Designing a minibinder against a Pedobacter deaminase

A tryptophan stands out at this site on a Pedobacter deaminase, in a loop just beyond a helix bearing two phenylalanines. The binder is a helical protein of 85 residues. All structures and binding effects described here are computed predictions, not measurements.

Target: MRKIRIFEHISLDGVIEHDGDYTYGAWTTAYRSPAGAAMLLEAYGAEFDLLLARTTYDIFSNFWPNAGDFPMANAINAATKFIVTHRPDSLQWGPVEGLSEDVINAIGKLKSTEGPDLIVVGSSTLTSLLLDQGLADEVILITYPVLLGHGKRLLADTIDARELVFVDSKATPTGLLINTYKHTGPLKK

Starting binder: SEELVEQIDEVGKELLKAAGGKGDGEAIRVISELPFLIEAARVEMAERAEEARARGESEEEAEEELRELLRPLLEPLRRLLRKIR

Modelled complex:
Amino acid sequence: MRKIRIFEHISLDGVIEHDGDYTYGAWTTAYRSPAGAAMLLEAYGAEFDLLLARTTYDIFSNFWPNAGDFPMANAINAATKFIVTHRPDSLQWGPVEGLSEDVINAIGKLKSTEGPDLIVVGSSTLTSLLLDQGLADEVILITYPVLLGHGKRLLADTIDARELVFVDSKATPTGLLINTYKHTGPLKK
Amino acid sequence: SEELVEQIDEVGKELLKAAGGKGDGEAIRVISELPFLIEAARVEMAERAEEARARGESEEEAEEELRELLRPLLEPLRRLLRKIR
């Protein structure tokens, strides 16, 4: 079975998007580095496909097709993009497959096929769905040494608490922690 | 190649500023992850520069090789910037 692996950039106090003066780029960019990028690419794995929301796909499709000949671009362009959208016939950058009806069941079937693990980035809504439905297998948190105080959390407020098991942690030279967790299900009371 | 690196960095900064101005949380987060492209290209550049020196190539030959590697990155970044503004 293929694993679904969620990657998310997060503050130390659990914020993925600040709702005030510190937009995502204002608190994350200074901490990126070549060593950190190489470690994140390694965490994606040697082969992967993508499970994305429509907005993420649209942004990627305006960049990656012409980004040049290097490992990340080659991997993303070769990957099959599985896109949650109600307009699957409008997807032009491939390899691509739309998931437009019965999305939960379609993702479950996708997981039972042979193929690379599925990387999820970008969409907090898709992340919450995958955790709530027990479809997400791993959560990789790129944790930044900042405290933001308020903003959007990893898990939507309407979703019950989830339990994670620690797998691995790697520190970058700029102080990021790339923390890998296995998702086991609902947090027991 | 130093000039191209600076242009790529400046477009990257403009992308992050434009994404912040739109207020679209998913767009902001996705665009903020694209700096991996810039850093991955820099790793590749460093490796190719080392290989060029090991082959005995001149600094001018190494510089041209790096320029050809970097050049394709700039227009996709500029295109994305135009799209999100």

The binder's second helix runs across the site, meeting that tryptophan, W64, while its third helix lies against target F63. Each step makes substitutions in the best design so far and is judged against it. Substituted residues always belong to the binder, and the partners they touch belong to the target.

Q: Binder A27 grazes target T55 and I59, and E44 grazes P71. What does A27→E/E44→H do?

A: The pair is predicted to be deleterious and is dropped. No reliable binding pose emerges. A charge beside nonpolar I59 may be unwelcome, but either substitution could be responsible.

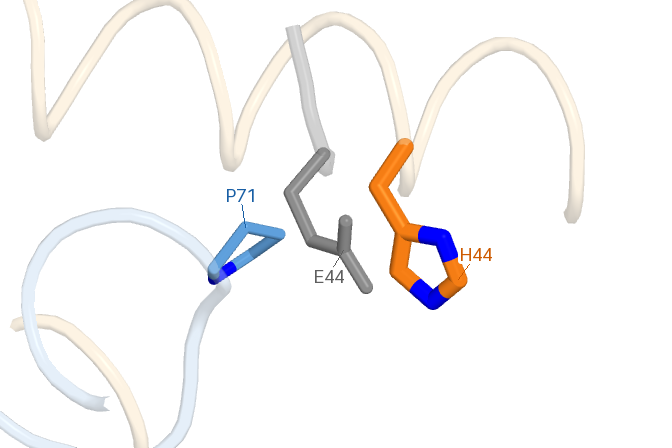
E44→H, laid onto the earlier pose near target P71, with the old side chain gray, the new one orange and target residues blue. Here and below, any dashes link polar atoms that lie close in one sampled model; the text goes by what most predictions agree on, which may be fewer bonds.

Q: S32 only brushes target Y24, G25 and T28, as R79 does N62. How does S32→R/R79→N fare?

A: It is predicted to be beneficial and becomes the best design so far. Binder R32 forms a salt bridge with target E8, which binder R29 gives up, hydrogen-bonds to the I16 backbone and rests against T28. N79 has no lasting contact. Arginine's reach plausibly suits this acidic spot, though the two substitutions are not separated.

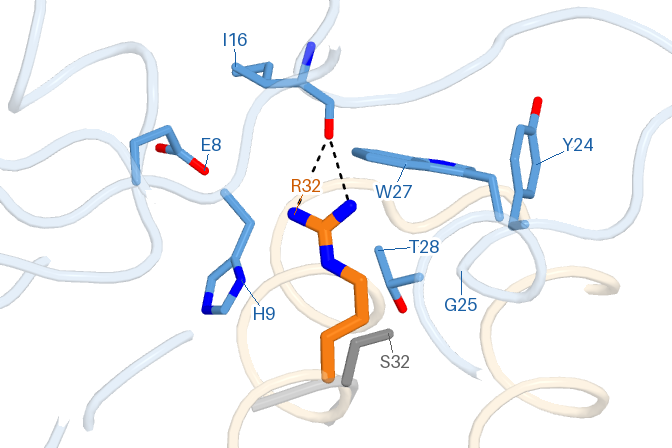
S32→R with target E8, I16, Y24 and T28.

Q: V30 nestles against target T56, I59 and F60, L73 against A67 and F70, and K83 hydrogen-bonds to N62. What follows from V30→L/L73→Y/K83→S?

A: This set is predicted to be strongly deleterious and is discarded. The binder has no dependable placement. Leucine may crowd a space that fits valine, although the tyrosine or the shortened side chain at 83 could also matter.

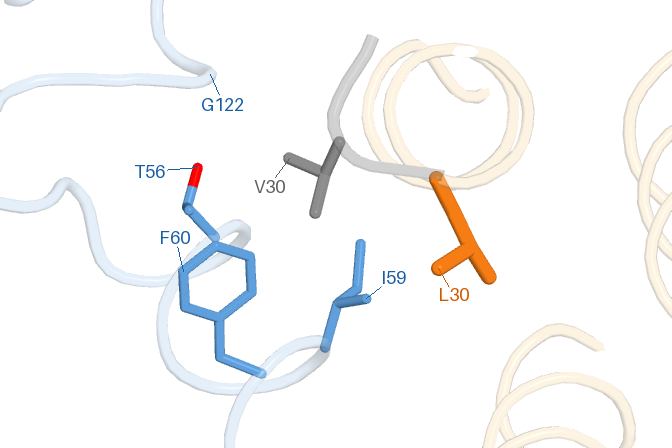
V30→L, laid onto the earlier pose among target T56, I59, F60 and G122.

Q: R29 touches target I16, pairs with E17 and hydrogen-bonds to the G122 backbone, while K83 bonds to N62. What about R29→F/K83→R?

A: The predicted effect is deleterious, so both residues stay as they were. The pose is uncertain. Phenylalanine can form neither of arginine's polar links, making it a likelier cause than the conservative change at 83.

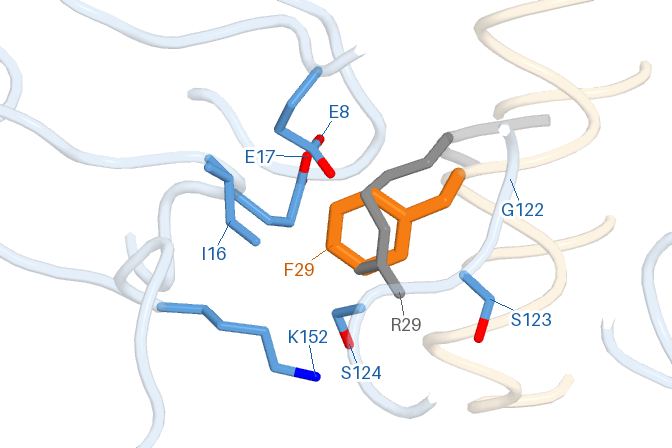
R29→F near target E8, I16, E17 and G122.

Q: E26 lies against target T55, G122 and S123 and hydrogen-bonds to the side chain and backbone of T56. L37 touches W64 and M72. Where does E26→Q/L37→A lead?

A: It is predicted to be deleterious and is not kept. Q26 bonds to the G122 backbone instead of T56, and A37 keeps W64 but loses M72. Binder E33 also loses a hydrogen bond to target Y44. Thinner nonpolar packing and the altered polar contacts could both contribute.

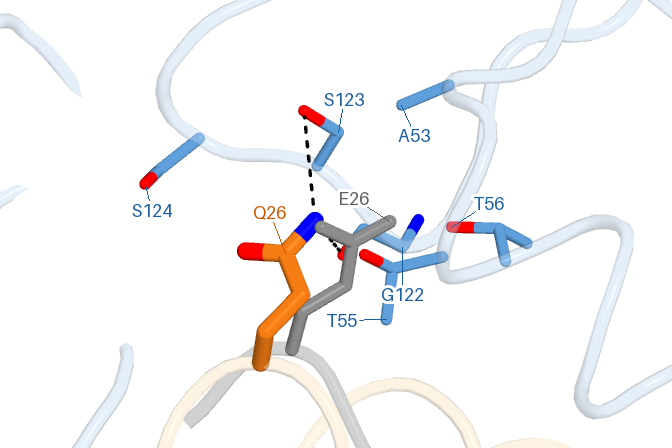
E26→Q with target T55, T56, G122 and S123.

Q: G20 skims target Y24, G23 has no lasting partner, and L80 rests on I59. What happens with G20→D/G23→F/L80→T?

A: The trio is predicted to be deleterious and is set aside, with no trustworthy pose. Threonine offers I59 less nonpolar surface, and replacing a loop glycine may strain the binder, but both explanations are guesses.

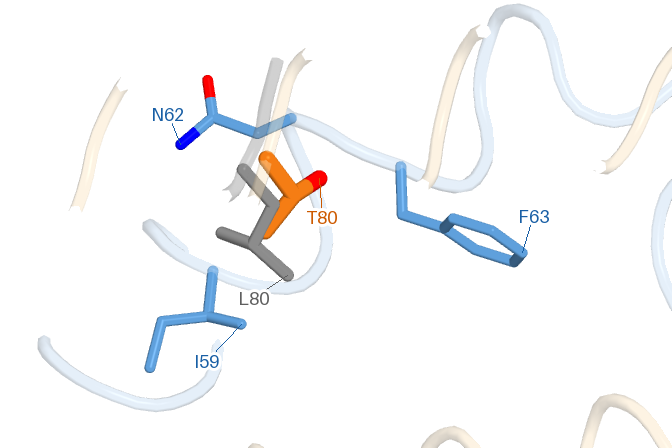
L80→T beside target I59, N62 and F63.

Q: E26 still bonds to target T56, and I31 lightly touches I59. What is the effect of E26→K/I31→V?

A: A strongly deleterious effect is predicted, and the pair is rejected. No convincing complex forms in the model. Lysine reverses the charge and cannot accept hydrogen bonds as glutamate does, which seems more disruptive than trimming isoleucine to valine.

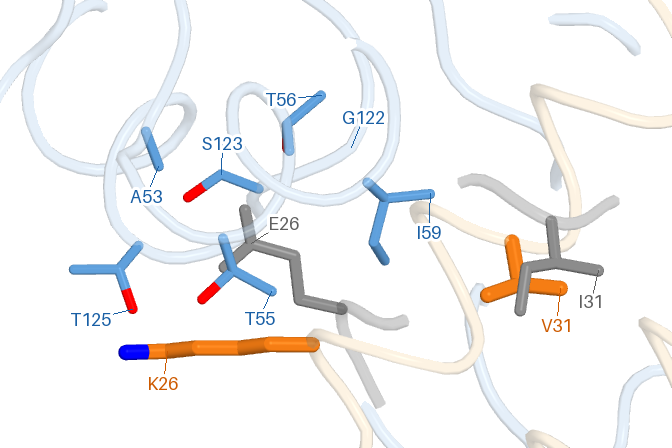
E26→K/I31→V near target T55, T56, I59 and G122.

Q: L73 contacts target A67 and F70, and P76 contacts F63 and N66. How does L73→F/P76→S compare?

A: It is predicted to be strongly beneficial, and both substitutions are carried forward. F73 packs with F63 and F70, and its backbone bonds to that of A67. S76 hydrogen-bonds to the F63 backbone, while binder E44 and N79 gain bonds to the backbones of target M72 and N62. Serine can donate hydrogen bonds where proline cannot, which probably suits the exposed backbone at the end of the target's helix.

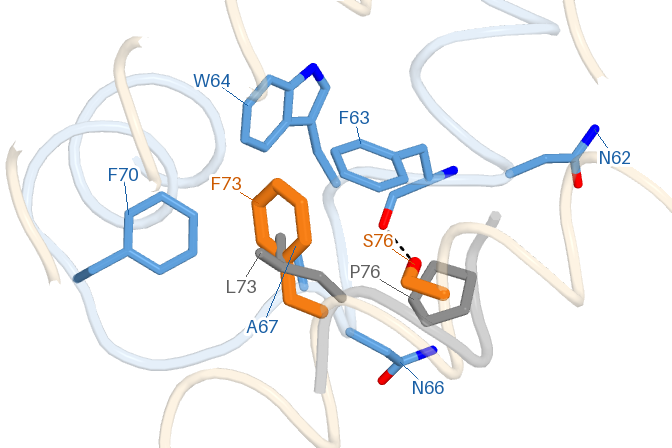
L73→F/P76→S with target F63, N66, A67 and F70.

Q: Binder L37 leans on target W64, and binder A40 on target A37 and L41. What comes of L37→P/A40→I?

A: The result is predicted to be neutral, so the best design so far stands. P37 still meets W64, and I40 keeps only target A37. Binder L16 and L34 gain packing while E44, M45 and R48 lose contacts with the target's D69 to M72 stretch, so gains and losses may cancel.

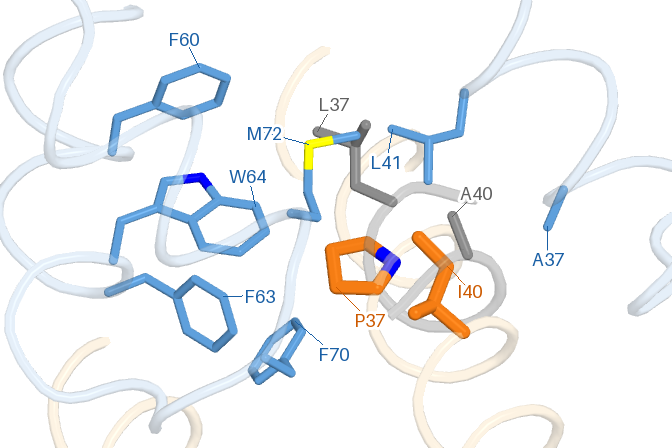
L37→P/A40→I with target A37, L41 and W64.

Q: M45 lies on target F70, and R48 hydrogen-bonds to the D69 backbone. What does M45→S/R48→Y bring?

A: It is predicted to be deleterious and is abandoned. Serine hardly reaches F70, tyrosine finds no stable partner, and binder E26 trades its T56 bonds for one to S123. This target loop seems to prefer a long nonpolar side chain by its ring and a positive one by its aspartate.

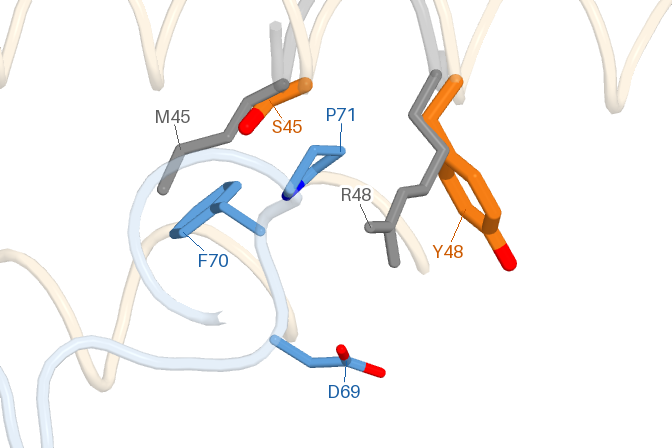
M45→S/R48→Y beside target D69, F70 and P71.

Q: Binder R32 engages target E8, I16 and T28, and F73 meets F63, F70 and A67. What if R32→S/F73→L restores both starting residues?

A: The double reversal is predicted to be neutral and is not adopted. S32 now touches Y24, and L73 keeps F63 and the A67 backbone bond. Neither larger residue appears essential, which suggests, without proving, that S76 supplies much of the earlier gain from L73→F/P76→S.

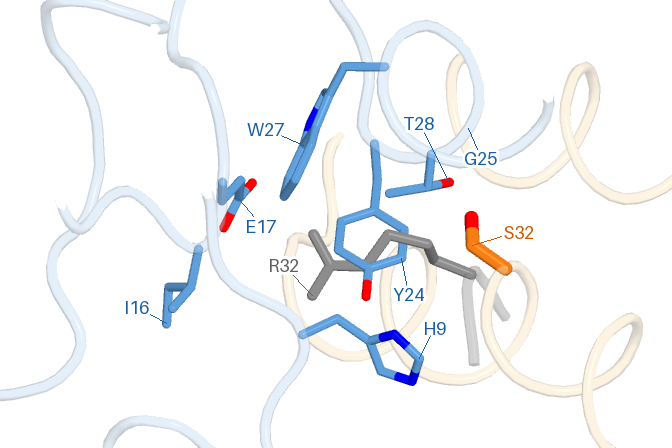
R32→S with target I16, Y24, G25 and T28.

Q: F36 sits against target H9, R32 and L176, and E39 against S33 and P34. How does F36→Y/E39→R perform?

A: Its predicted effect is deleterious, and it goes no further. Y36 leaves H9 and L176 and bonds to the backbones of target G36 and A37. R39 lies against target R32, bringing like charges together, and binder E26 loses its T56 bonds. The added hydroxyl may draw the ring out of a better seat.

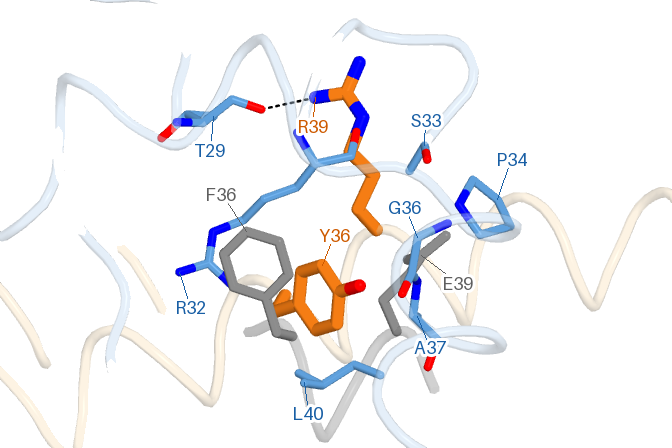
F36→Y/E39→R with target R32, P34, G36 and A37.

Q: Binder L37 still touches target W64, and binder A40 target A37 and L41. What results from L37→I/A40→M?

A: This pair is predicted to be beneficial and gives a new best design so far. I37 adds F60 to W64, and M40 extends to target L40 and M72. Flexible methionine probably fills this nonpolar groove in a way that alanine and branched isoleucine do not. Binder E26 again loses its T56 bonds, so these look dispensable here.

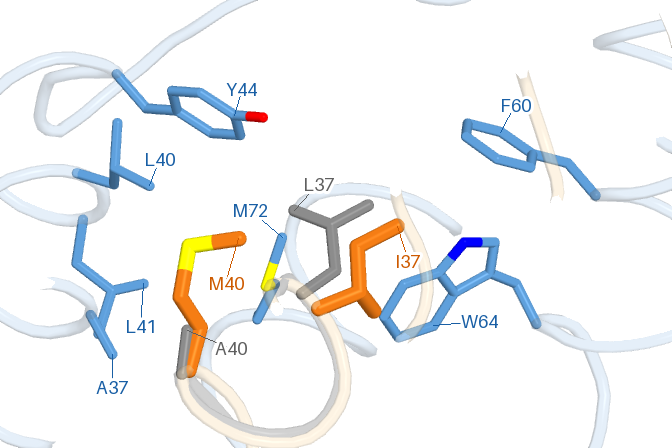
L37→I/A40→M among target L40, L41, F60, W64 and M72.

Q: L16 grazes target Y24 and T29, I28 packs against Y24, and L69 brushes A67 and D69. What does L16→R/I28→T/L69→F yield?

A: It is predicted to be strongly deleterious and is dropped. R16 remains marginal and T28 nearly loses Y24, although F69 reaches F70. Binder I31 also comes off target I59. Putting polar side chains around the Y24 ring is a plausible cost.

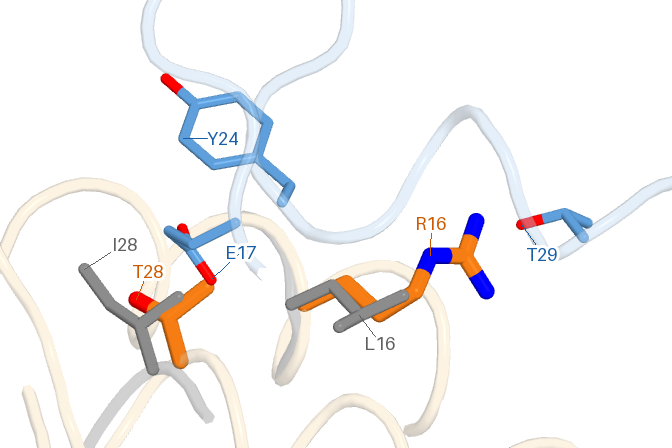
L16→R/I28→T near target E17, Y24 and T29.

Q: I28 rests on target Y24, M40 fills the groove by L41 and M72, and N79 bonds to the N62 backbone. What of I28→T/M40→A/N79→E?

A: The combination is predicted to be strongly deleterious and is discarded. Binder T28 still touches Y24, but A40 retains only L41. E79 loses the backbone bond, as expected of a side chain that cannot donate one. The emptied groove probably contributes, and the return of binder E26's bonds to T56 does not compensate.

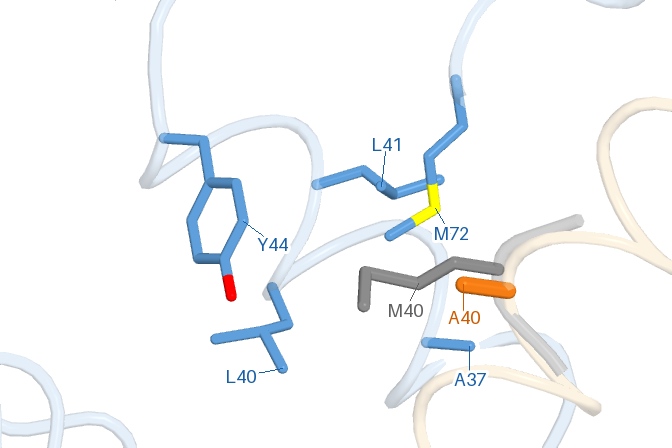
M40→A with target A37, L40, L41 and M72.

Q: E33 contacts target H9 and V121, and F36 is surrounded by H9, R32, L40, Y144 and L176. How does E33→R/F36→Y turn out?

A: Strongly deleterious is the prediction, so neither is kept. No pose can be trusted. Arginine may be too bulky or unsuitably charged beside H9, and tyrosine at 36 again accompanies a loss, though never on its own.

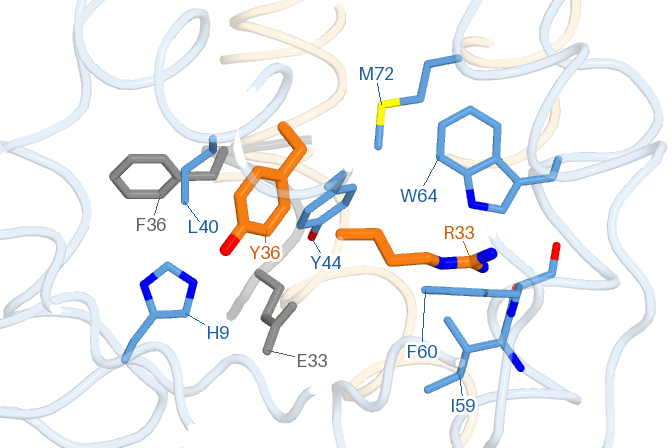
E33→R/F36→Y, laid onto the earlier pose near target H9, L40 and Y44.

Q: L16 lies at the edge of target Y24 and T29, and P72 touches G68. What is expected of L16→R/P72→S?

A: It is predicted to be strongly deleterious and is rejected. R16 makes only glancing contact with Y24, as S72 does with N66 to G68. Binder I31, M40 and V43 lose some packing. These modest changes do not readily explain so large a loss, but L16→R again appears in a much poorer variant.

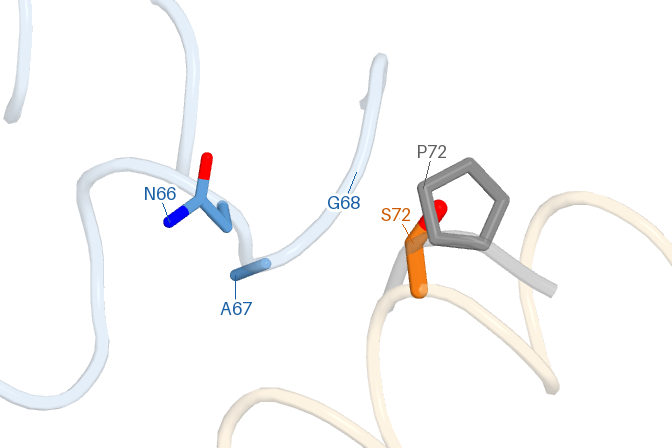
P72→S beside target N66, A67 and G68.

Q: G20 skims target Y24, E44 touches L41, P71 and M72 and bonds to the M72 backbone, and R48 bonds to the D69 backbone. What does G20→A/E44→Q/R48→K do?

A: It is predicted to be beneficial, and all three are kept. A20 settles against Y24, Q44 adds F70, and K48 adds a salt bridge with D69, with both backbone bonds preserved. Binder S76 gains bonds to the N66 and A67 backbones. Alanine favors a helix, and an uncharged amide may suit the nonpolar surroundings of 44, but no substitution can be credited alone.

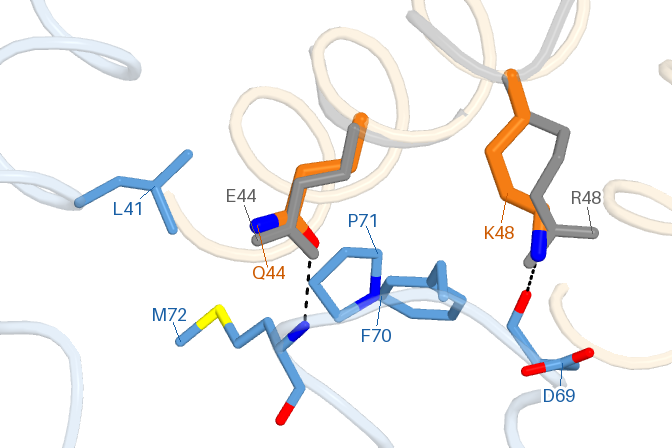
E44→Q/R48→K with target L41, D69, F70, P71 and M72.

That variant is the best overall. It carries G20→A/S32→R/L37→I/A40→M/E44→Q/R48→K/L73→F/P76→S/R79→N, has a confidently modelled interface and is predicted to bind far better than the start.

Final binder: SEELVEQIDEVGKELLKAAAGKGDGEAIRVIRELPFIIEMARVQMAEKAEEARARGESEEEAEEELRELLRPFLESLRNLLRKIR

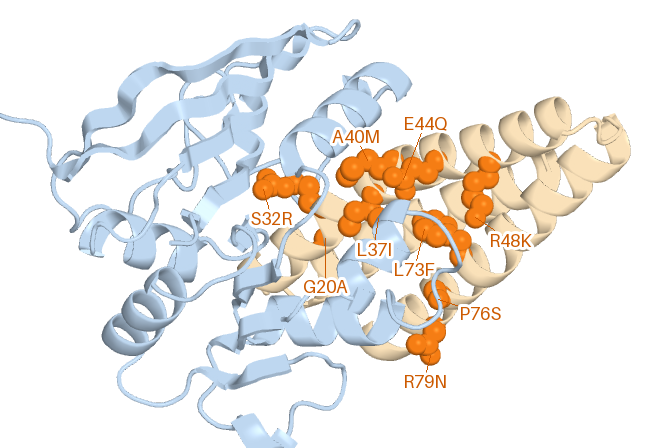
The final complex, with the target pale blue, the binder pale orange and side chains that differ from the start shown as orange spheres.

The predictions favor a nonpolar core on the binder's second helix: valine at 30 against target I59 and F60, phenylalanine at 36 by H9 and Y144, isoleucine at 37 on W64, and methionine at 40 between L41 and M72. Binder M45 and either phenylalanine or leucine at 73 cover target F70 and F63, while L16, A20 and I28 surround target Y24.

Around this core, they favor hydrogen-bond donors facing exposed target backbone, above all serine at 76, along with glutamine at 44 and asparagine at 79. Positive side chains suit binder 29, near target E8 and E17, and 48, near D69, whereas arginine at 32 seems optional. Glutamates at 26 and 33 are best retained.

The changes to avoid are charge reversals at 26 or 33, an aromatic ring at 29 or 48, tyrosine at 36, polar replacements at 16 or 28, and shrinking 37, 40 or 45 to alanine or serine. Because every substitution is tested in company, each of these preferences remains an inference.